# A minibinder for a Lactobacillaceae carbon-nitrogen hydrolase

The starting design is an 81-residue minibinder that lays a strand and a helix against a nitrilase-related carbon-nitrogen hydrolase from Lactobacillaceae. The target sequence may be just one domain of that protein.

Target: MEVKVMKRKIALAQLDIQLGNPAENYQKAKQVIEEAASHHADIVVLPEMWNTGYALDQLSDLADENGQKTQKFLSELALENQINIVGGSVAVRCEQSFFNTTYVYDQKGNLIS

Starting design: EEIEIEIFLLPPQRRRPGGRRRRRRARRRFRQYARQLRAVLRFLPRLLDDFSGLDELEAQLQDADESDFEDPSLTLTVPPR

Modelled complex:
Amino acid sequence: MEVKVMKRKIALAQLDIQLGNPAENYQKAKQVIEEAASHHADIVVLPEMWNTGYALDQLSDLADENGQKTQKFLSELALENQINIVGGSVAVRCEQSFFNTTYVYDQKGNLIS
Amino acid sequence: EEIEIEIFLLPPQRRRPGGRRRRRRARRRFRQYARQLRAVLRFLPRLLDDFSGLDELEAQLQDADESDFEDPSLTLTVPPR
């Protein structure tokens, strides 16, 4: 009969993370996700602490409040590009605490993690 | 059913023609991506519902230190069970 070969492509993304500049880093993350999709990747994997870099002295100003910006950002990009996203990690602030949080989204925009 | 998994880097890694057969440099670069690879392995069963062969893929990735770190992409084939 036939031998079926299923192909899966996984992109490991590195960003030129701008220390302490989340606005640029989110734009860079968007670009690399779209580039992974243009290569027909099934999954793109983002690096650690990509929103702020390790700008630890600025986290109170720069961390994502409750992760809401990052969750919306990754969910919409995953759905729009039909790509699964292993979201690396981002600096998240919950009240007075800071976390290094990983968000994973399937290609339908659903949170997996 | 045979599964081919291509893992590639963005941006692409620069290839060095006539470059050293220095496994040390290639291994160091691959280790820089090691956390990303572990993360994808953790979530692969939930992201690819029809995926089988996770154990074989993990074994091949653990053995990757011994072979092919000169290329910017890595292609793995998971044979049918």

The binder's first strand pairs with target K4 through Q14, using backbone hydrogen bonds from binder positions 2, 4, 6, 8 and 10. Its first helix sets Y33, Q36, L37, V40, F43 and L47 against a largely hydrophobic target surface that includes L12, I43, V45 and V104. Binder R35 forms a salt bridge with target E48.

All structures and outcomes here are computed predictions, not measurements. Each step mutates the current lead, initially the starting design, and is compared with it.

1. L10M with L47K makes for a worse predicted binder. In the strand, methionine keeps the backbone bonds and trades target A11 for A13. In the helix, lysine gives up leucine's contacts with target I43, N84, V104 and D106. A charged side chain probably suits this mostly nonpolar patch poorly, though the pair hides each mutation's share.

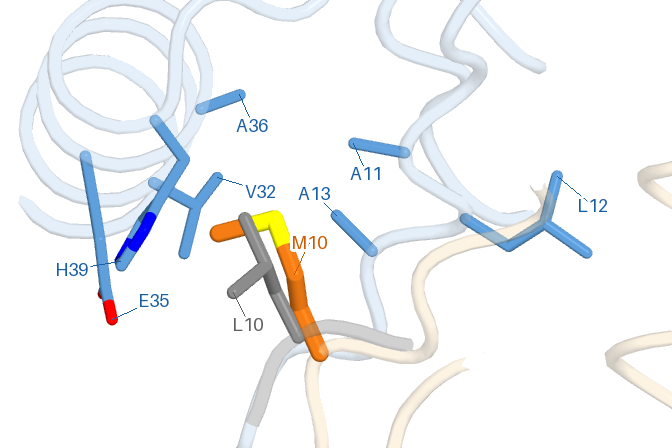
L10M beside target A11, A13, V32, E35 and A36, with the old side chain gray, the new one orange and target residues blue. Only one of the repeated predictions is pictured each time, with dashes for its possible hydrogen bonds; the discussion ignores those that don't recur across predictions.

2. Q36Y with L37I seems to hurt predicted binding. Binder Q36 hydrogen-bonds to the backbone of target A13 and V45; tyrosine loses those bonds and rests against V45 and P47. Both mutated positions also draw away from target L12. The rigid ring may fit badly where a slender side chain reaches in.

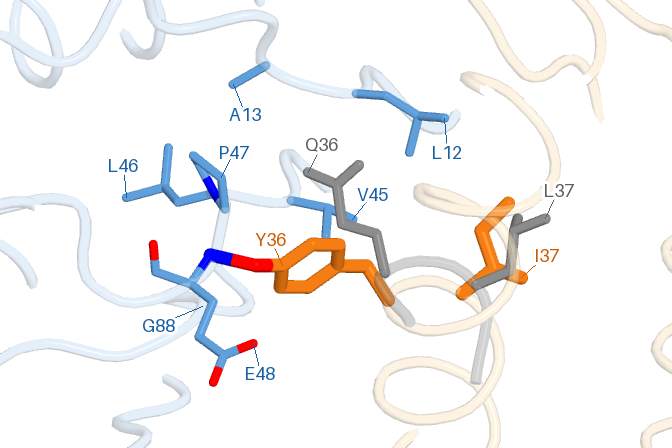
Q36Y and L37I near target L12, A13, V45 and P47.

3. The Y33L, Q36Y variant is predicted to bind less tightly than the current lead. L33 keeps target L12 and Q14 and adds A13. Y36 now hydrogen-bonds to target E48, but the glutamine's bonds are gone, and binder V40 leaves target I10, I43 and V45 for V86. The new bonds apparently do not repay those losses.

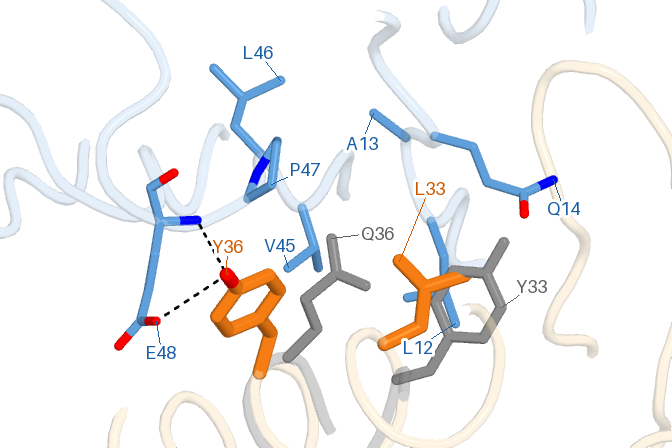
Q36Y and Y33L near target L12, A13, Q14, P47 and E48.

4. E2D with E6A computes as negative for binding. Binder A6 preserves the glutamate's backbone bonds and its contact with target K9. The shorter D2 loses target V5 and the backbone bond to K4, which suggests fraying at the end of the paired strands.

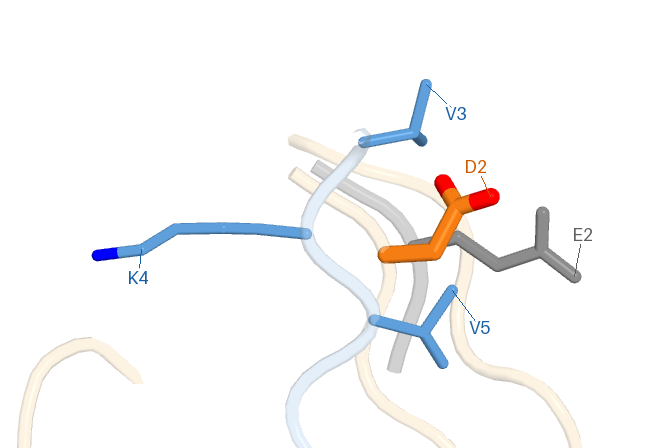
E2D beside target V3, K4 and V5.

5. E4D with I7V leaves predicted binding about the same. Binder D4 still pairs with target M6 and R8, while its contact moves from K7 to V5. Binder V7 still meets target L12. Both shorter side chains seem tolerated, but neither is kept.

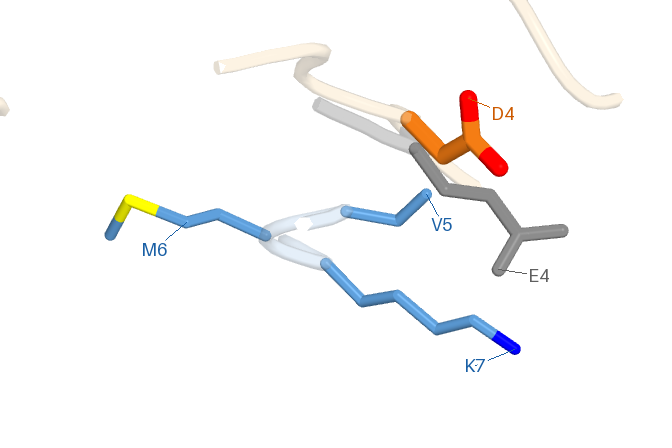
E4D beside target V5, M6 and K7.

6. L9M with V40L seems to help predicted binding. M9 only grazes target L12, which the leucine contacted. L40 meets the same target residues as valine: I10, I43 and V45. The contacts show no clear gain, although leucine is larger, favors helices and may fill this hydrophobic site better. Both mutations enter the current lead.

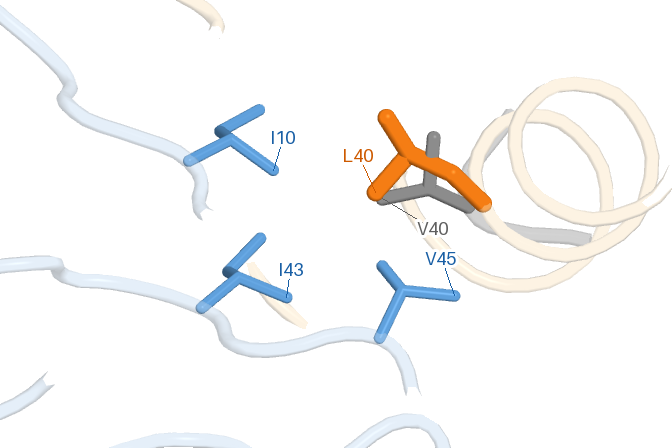
V40L against target I10, I43 and V45.

7. The L40I, L47N variant is expected to bind far less tightly, and its pose shifts. I40 leaves target I10, I43 and V45 for V86, and N47 has no lasting contact. Binder R35 loses its salt bridge and Q36 its bond to target A13. Altering two hydrophobic anchors together plausibly unseats the helix.

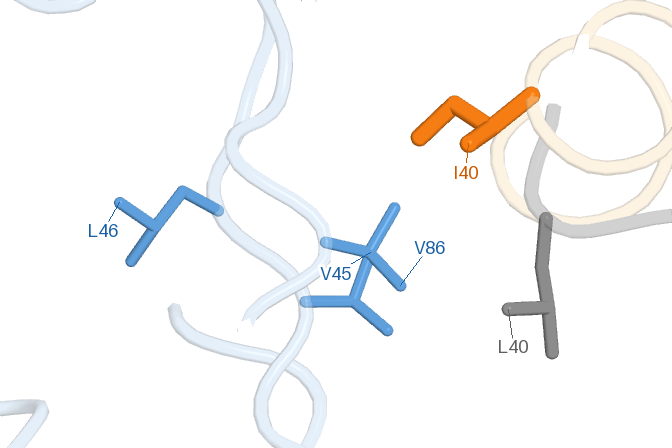
L40I near target V45, L46 and V86, with the old binder overlaid on the new pose.

8. E2Q with L47Q computes as strongly negative for binding. Q2 retains its backbone pairing but loses target V5. Binder Q47 abandons target N84, V104 and D106 for I112. As in steps 1 and 7, a polar residue leaves the leucine's site, making position 47 the likelier cause.

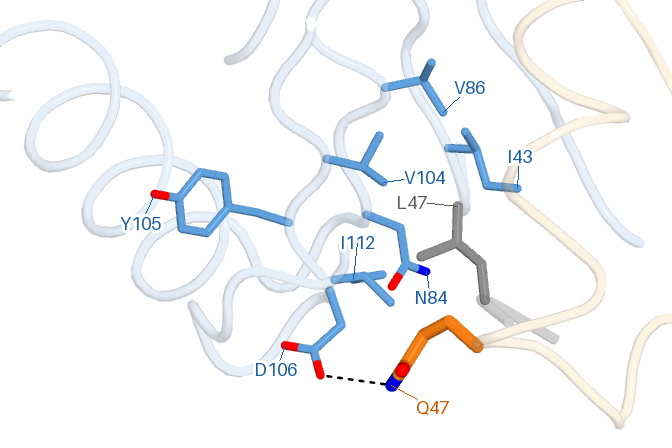
L47Q near target N84, V104, D106 and I112.

9. L10F with P11G makes for a worse predicted binder. F10 keeps leucine's contacts with target V32, E35 and A36 and adds A11 and A13, while G11 nearly loses target Q14. Replacing proline with glycine may loosen the loop after the strand, or the ring may crowd its site. Extra contacts do not guarantee a gain.

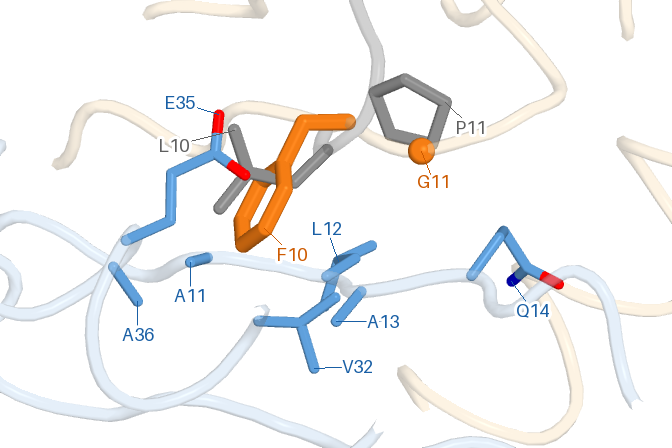
L10F and P11G near target A11, A13, Q14, V32, E35 and A36.

10. E6W with L48D appears to hurt predicted binding. W6 keeps the backbone bonds and the contact with target K9, but cannot complement that lysine's charge as glutamate could. In the loop after the helix, D48 exchanges leucine's packing against target R8 and I43 for a salt bridge to R8. That may be a poor trade if the bridge is exposed to water.

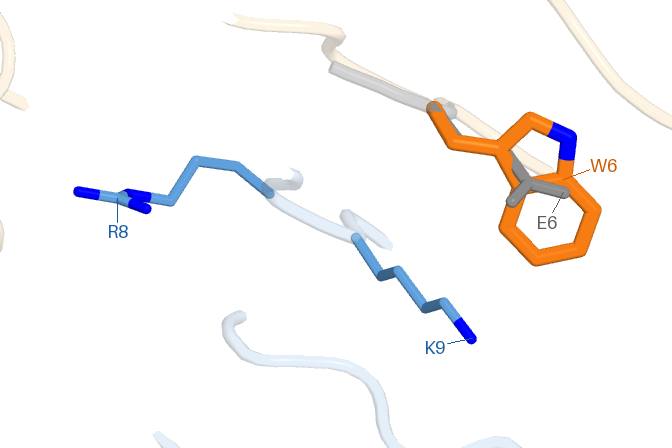
E6W beside target R8 and K9.

11. The Q36T, R46F variant is predicted to bind far less tightly. Threonine seems too short to reach glutamine's backbone partners, target A13 and V45, and only brushes E48 and G88. Binder F46 still touches target I112 but lacks arginine's hydrogen bond to its backbone. Both mutations thus remove polar links from the helix.

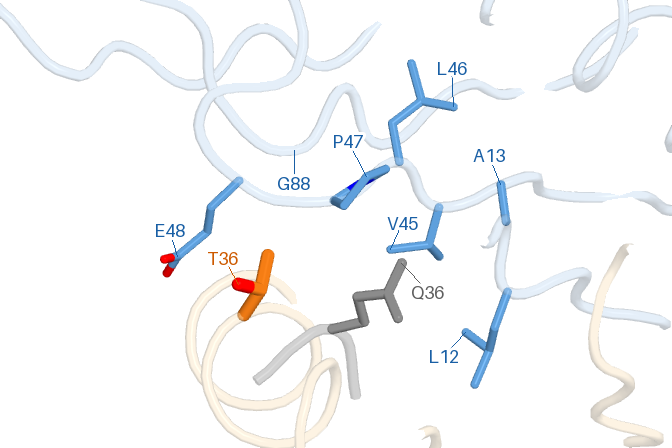
Q36T near target A13, V45, E48 and G88.

12. F8Q with F43L computes as strongly negative for binding. Q8 holds the strand pairing but loses packing against target I10, A11 and A41. Binder L43 keeps target V104 and swaps S113 for V86, and binder R46 loses its bond to target I112. Removing either ring could be responsible.

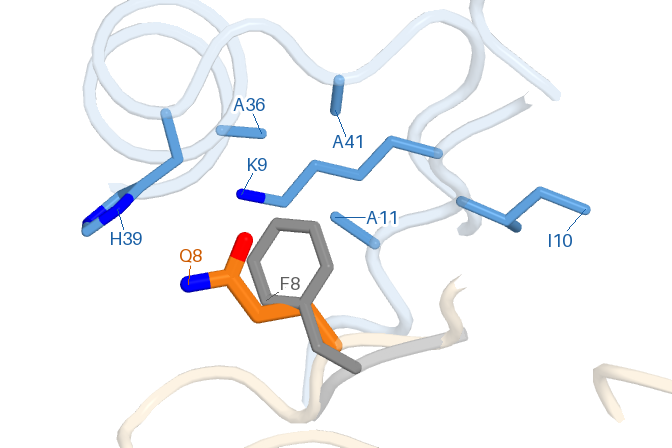
F8Q near target K9, I10, A11, H39 and A41.

13. P11F with L47M makes for a worse predicted binder. F11 touches target Q14 as proline does. Binder M47 keeps target N84 but moves from V104 and D106 to I43 and V86. Methionine is hydrophobic enough to stay engaged, so the cost may lie in its different fit or in losing proline's rigidity.

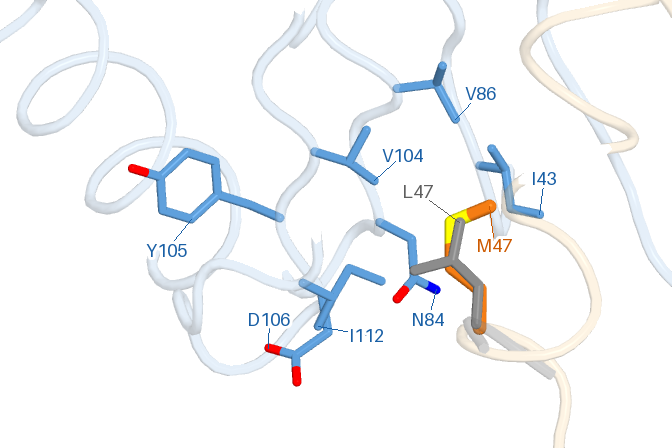
L47M near target I43, N84, V86, V104 and D106.

14. E4L with L47I seems not to matter for predicted binding. Binder L4 reproduces glutamate's backbone bonds and its contact with target K7. I47 lies against target I43 and N84, giving up V104 and D106. A branched hydrophobic residue appears sufficient here, even with altered partners. The lead is unchanged.

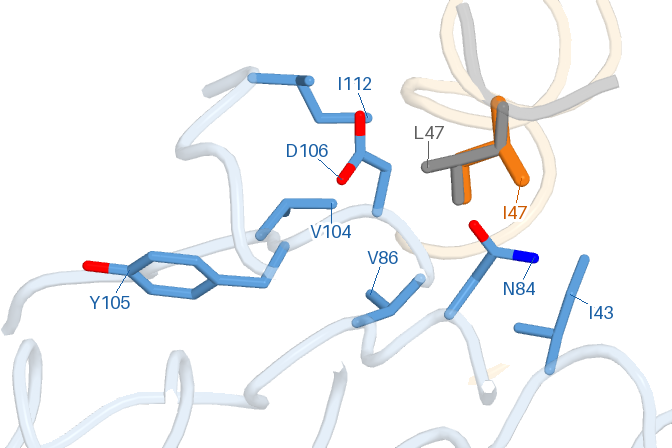
L47I near target I43, N84, V104 and D106.

15. The E4V, Q36E variant is expected to bind about as tightly as the current lead. Binder V4 keeps its backbone pairing without touching target K7. E36 loses the bond to target V45, but bonds to A13 and Q14 and lies along L12, V45, L46 and P47. Sharing glutamine's shape probably lets it occupy the same site. Neither mutation is kept.

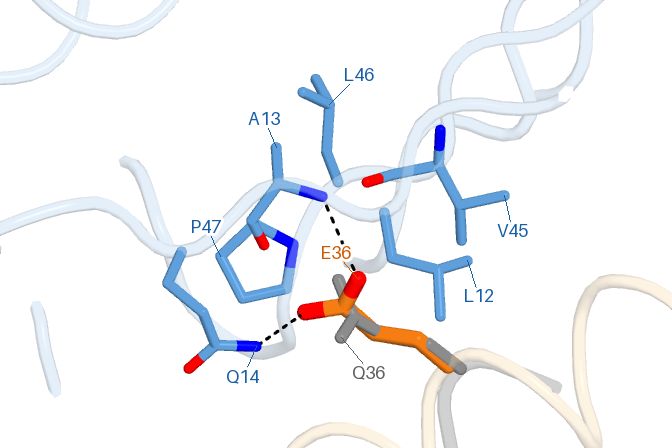
Q36E among target L12, A13, Q14, V45, L46 and P47.

16. F8A with A64L computes as positive for binding. A8 keeps its backbone bonds while shedding the ring's contacts with target K9, I10, A11, H39 and A41. Binder Q36 regains target L12, and loop position 64 has no persistent target contact before or after. The contacts do not readily explain the gain, which could reflect relieved crowding or a change within the binder. Both mutations enter the current lead.

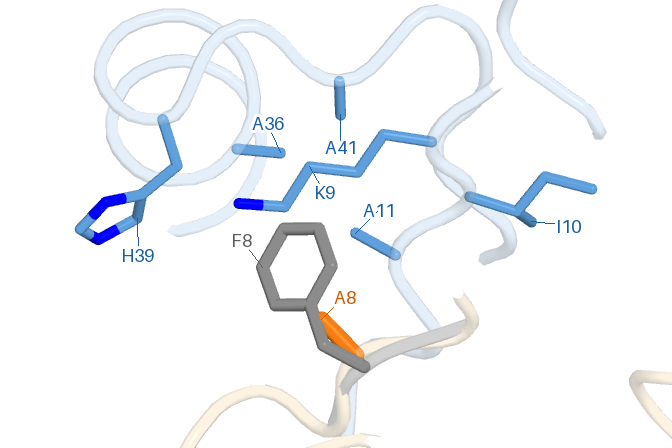
F8A near target K9, I10, A11, H39 and A41.

17. Q36M with L40F leaves predicted binding about the same. M36 forfeits glutamine's hydrogen bonds but nestles against target L12, A13, V45, L46 and P47. F40 keeps target I10 and I43 and loses V45. Good packing by a long, flexible side chain can apparently replace the bonds at position 36. The lead stays as it is.

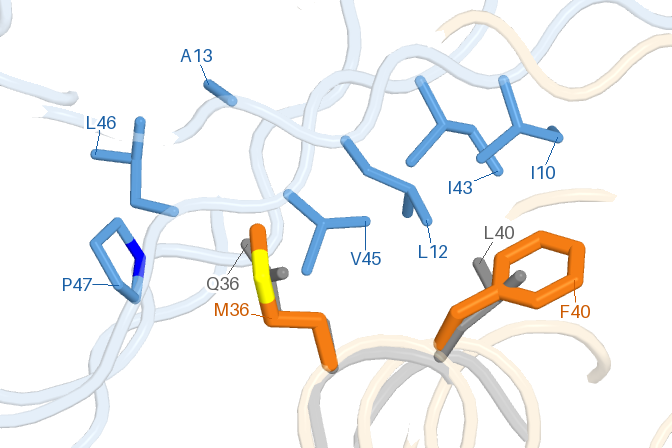
Q36M and L40F near target I10, L12, A13, I43, V45 and P47.

18. A8F with Q36T seems to hurt predicted binding. Binder F8 recovers the ring's earlier contacts, while T36 touches target V45 and P47 but loses L12 and the hydrogen bonds. This fits threonine being too short, as in step 11, although the restored ring may also contribute.

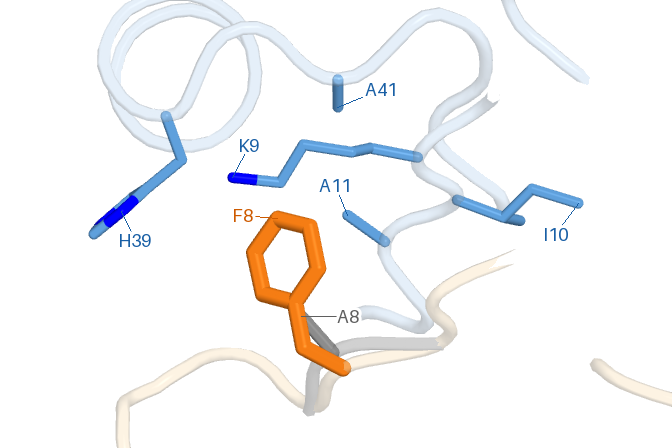
A8F near target K9, I10, A11, H39 and A41.

19. The E2N, L47N variant is predicted to bind far less tightly. N2 keeps its backbone bonds but loses target V5. Binder N47 vacates the patch of target I43, N84, V104 and D106, and binder F43, R46 and L48 lose contacts too. Again, a polar residue at 47 seems to loosen this end of the helix.

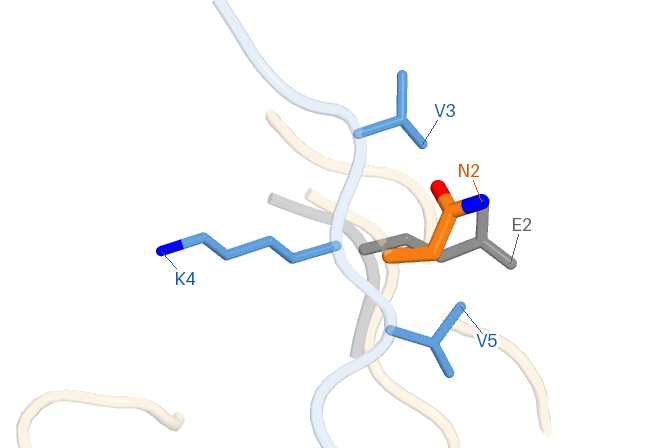
E2N beside target V3, K4 and V5.

The best design comes from step 16 and carries F8A, L9M, V40L and A64L. It is predicted to bind far better than the starting design, with a confidently modelled interface.

Final design: EEIEIEIAMLPPQRRRPGGRRRRRRARRRFRQYARQLRALLRFLPRLLDDFSGLDELEAQLQDLDESDFEDPSLTLTVPPR

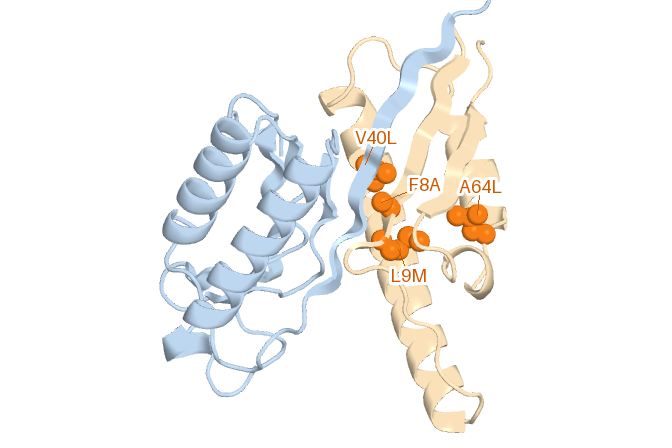
The final complex, with the target pale blue, the binder pale orange and side chains that differ from the start as orange spheres.

The predictions favor a binder that pairs a strand with target K4 through Q14 and covers the neighboring hydrophobic surface with a helix. Because mutations come in pairs, the preferences at single positions are inferences.

Along the binder strand, keep the backbone pairing at 2, 4, 6, 8 and 10. Position 4 accepts aspartate, leucine or valine, and position 8 needs no large side chain. E2, E6, L10 and P11 are best retained, since every variant replacing them fares worse.

On the binder helix, position 47 wants leucine or isoleucine near target I43 and N84; avoid lysine, asparagine and glutamine. Position 40 wants a hydrophobic residue against target I10, I43 and V45, with leucine the best supported and phenylalanine tolerated. Position 36 wants a long, slender side chain reaching target A13 and V45, such as glutamine, glutamate or methionine; avoid threonine and tyrosine. The predictions also favor keeping binder F43, R46 and L48, whose replacements appear only in variants with weaker computed binding.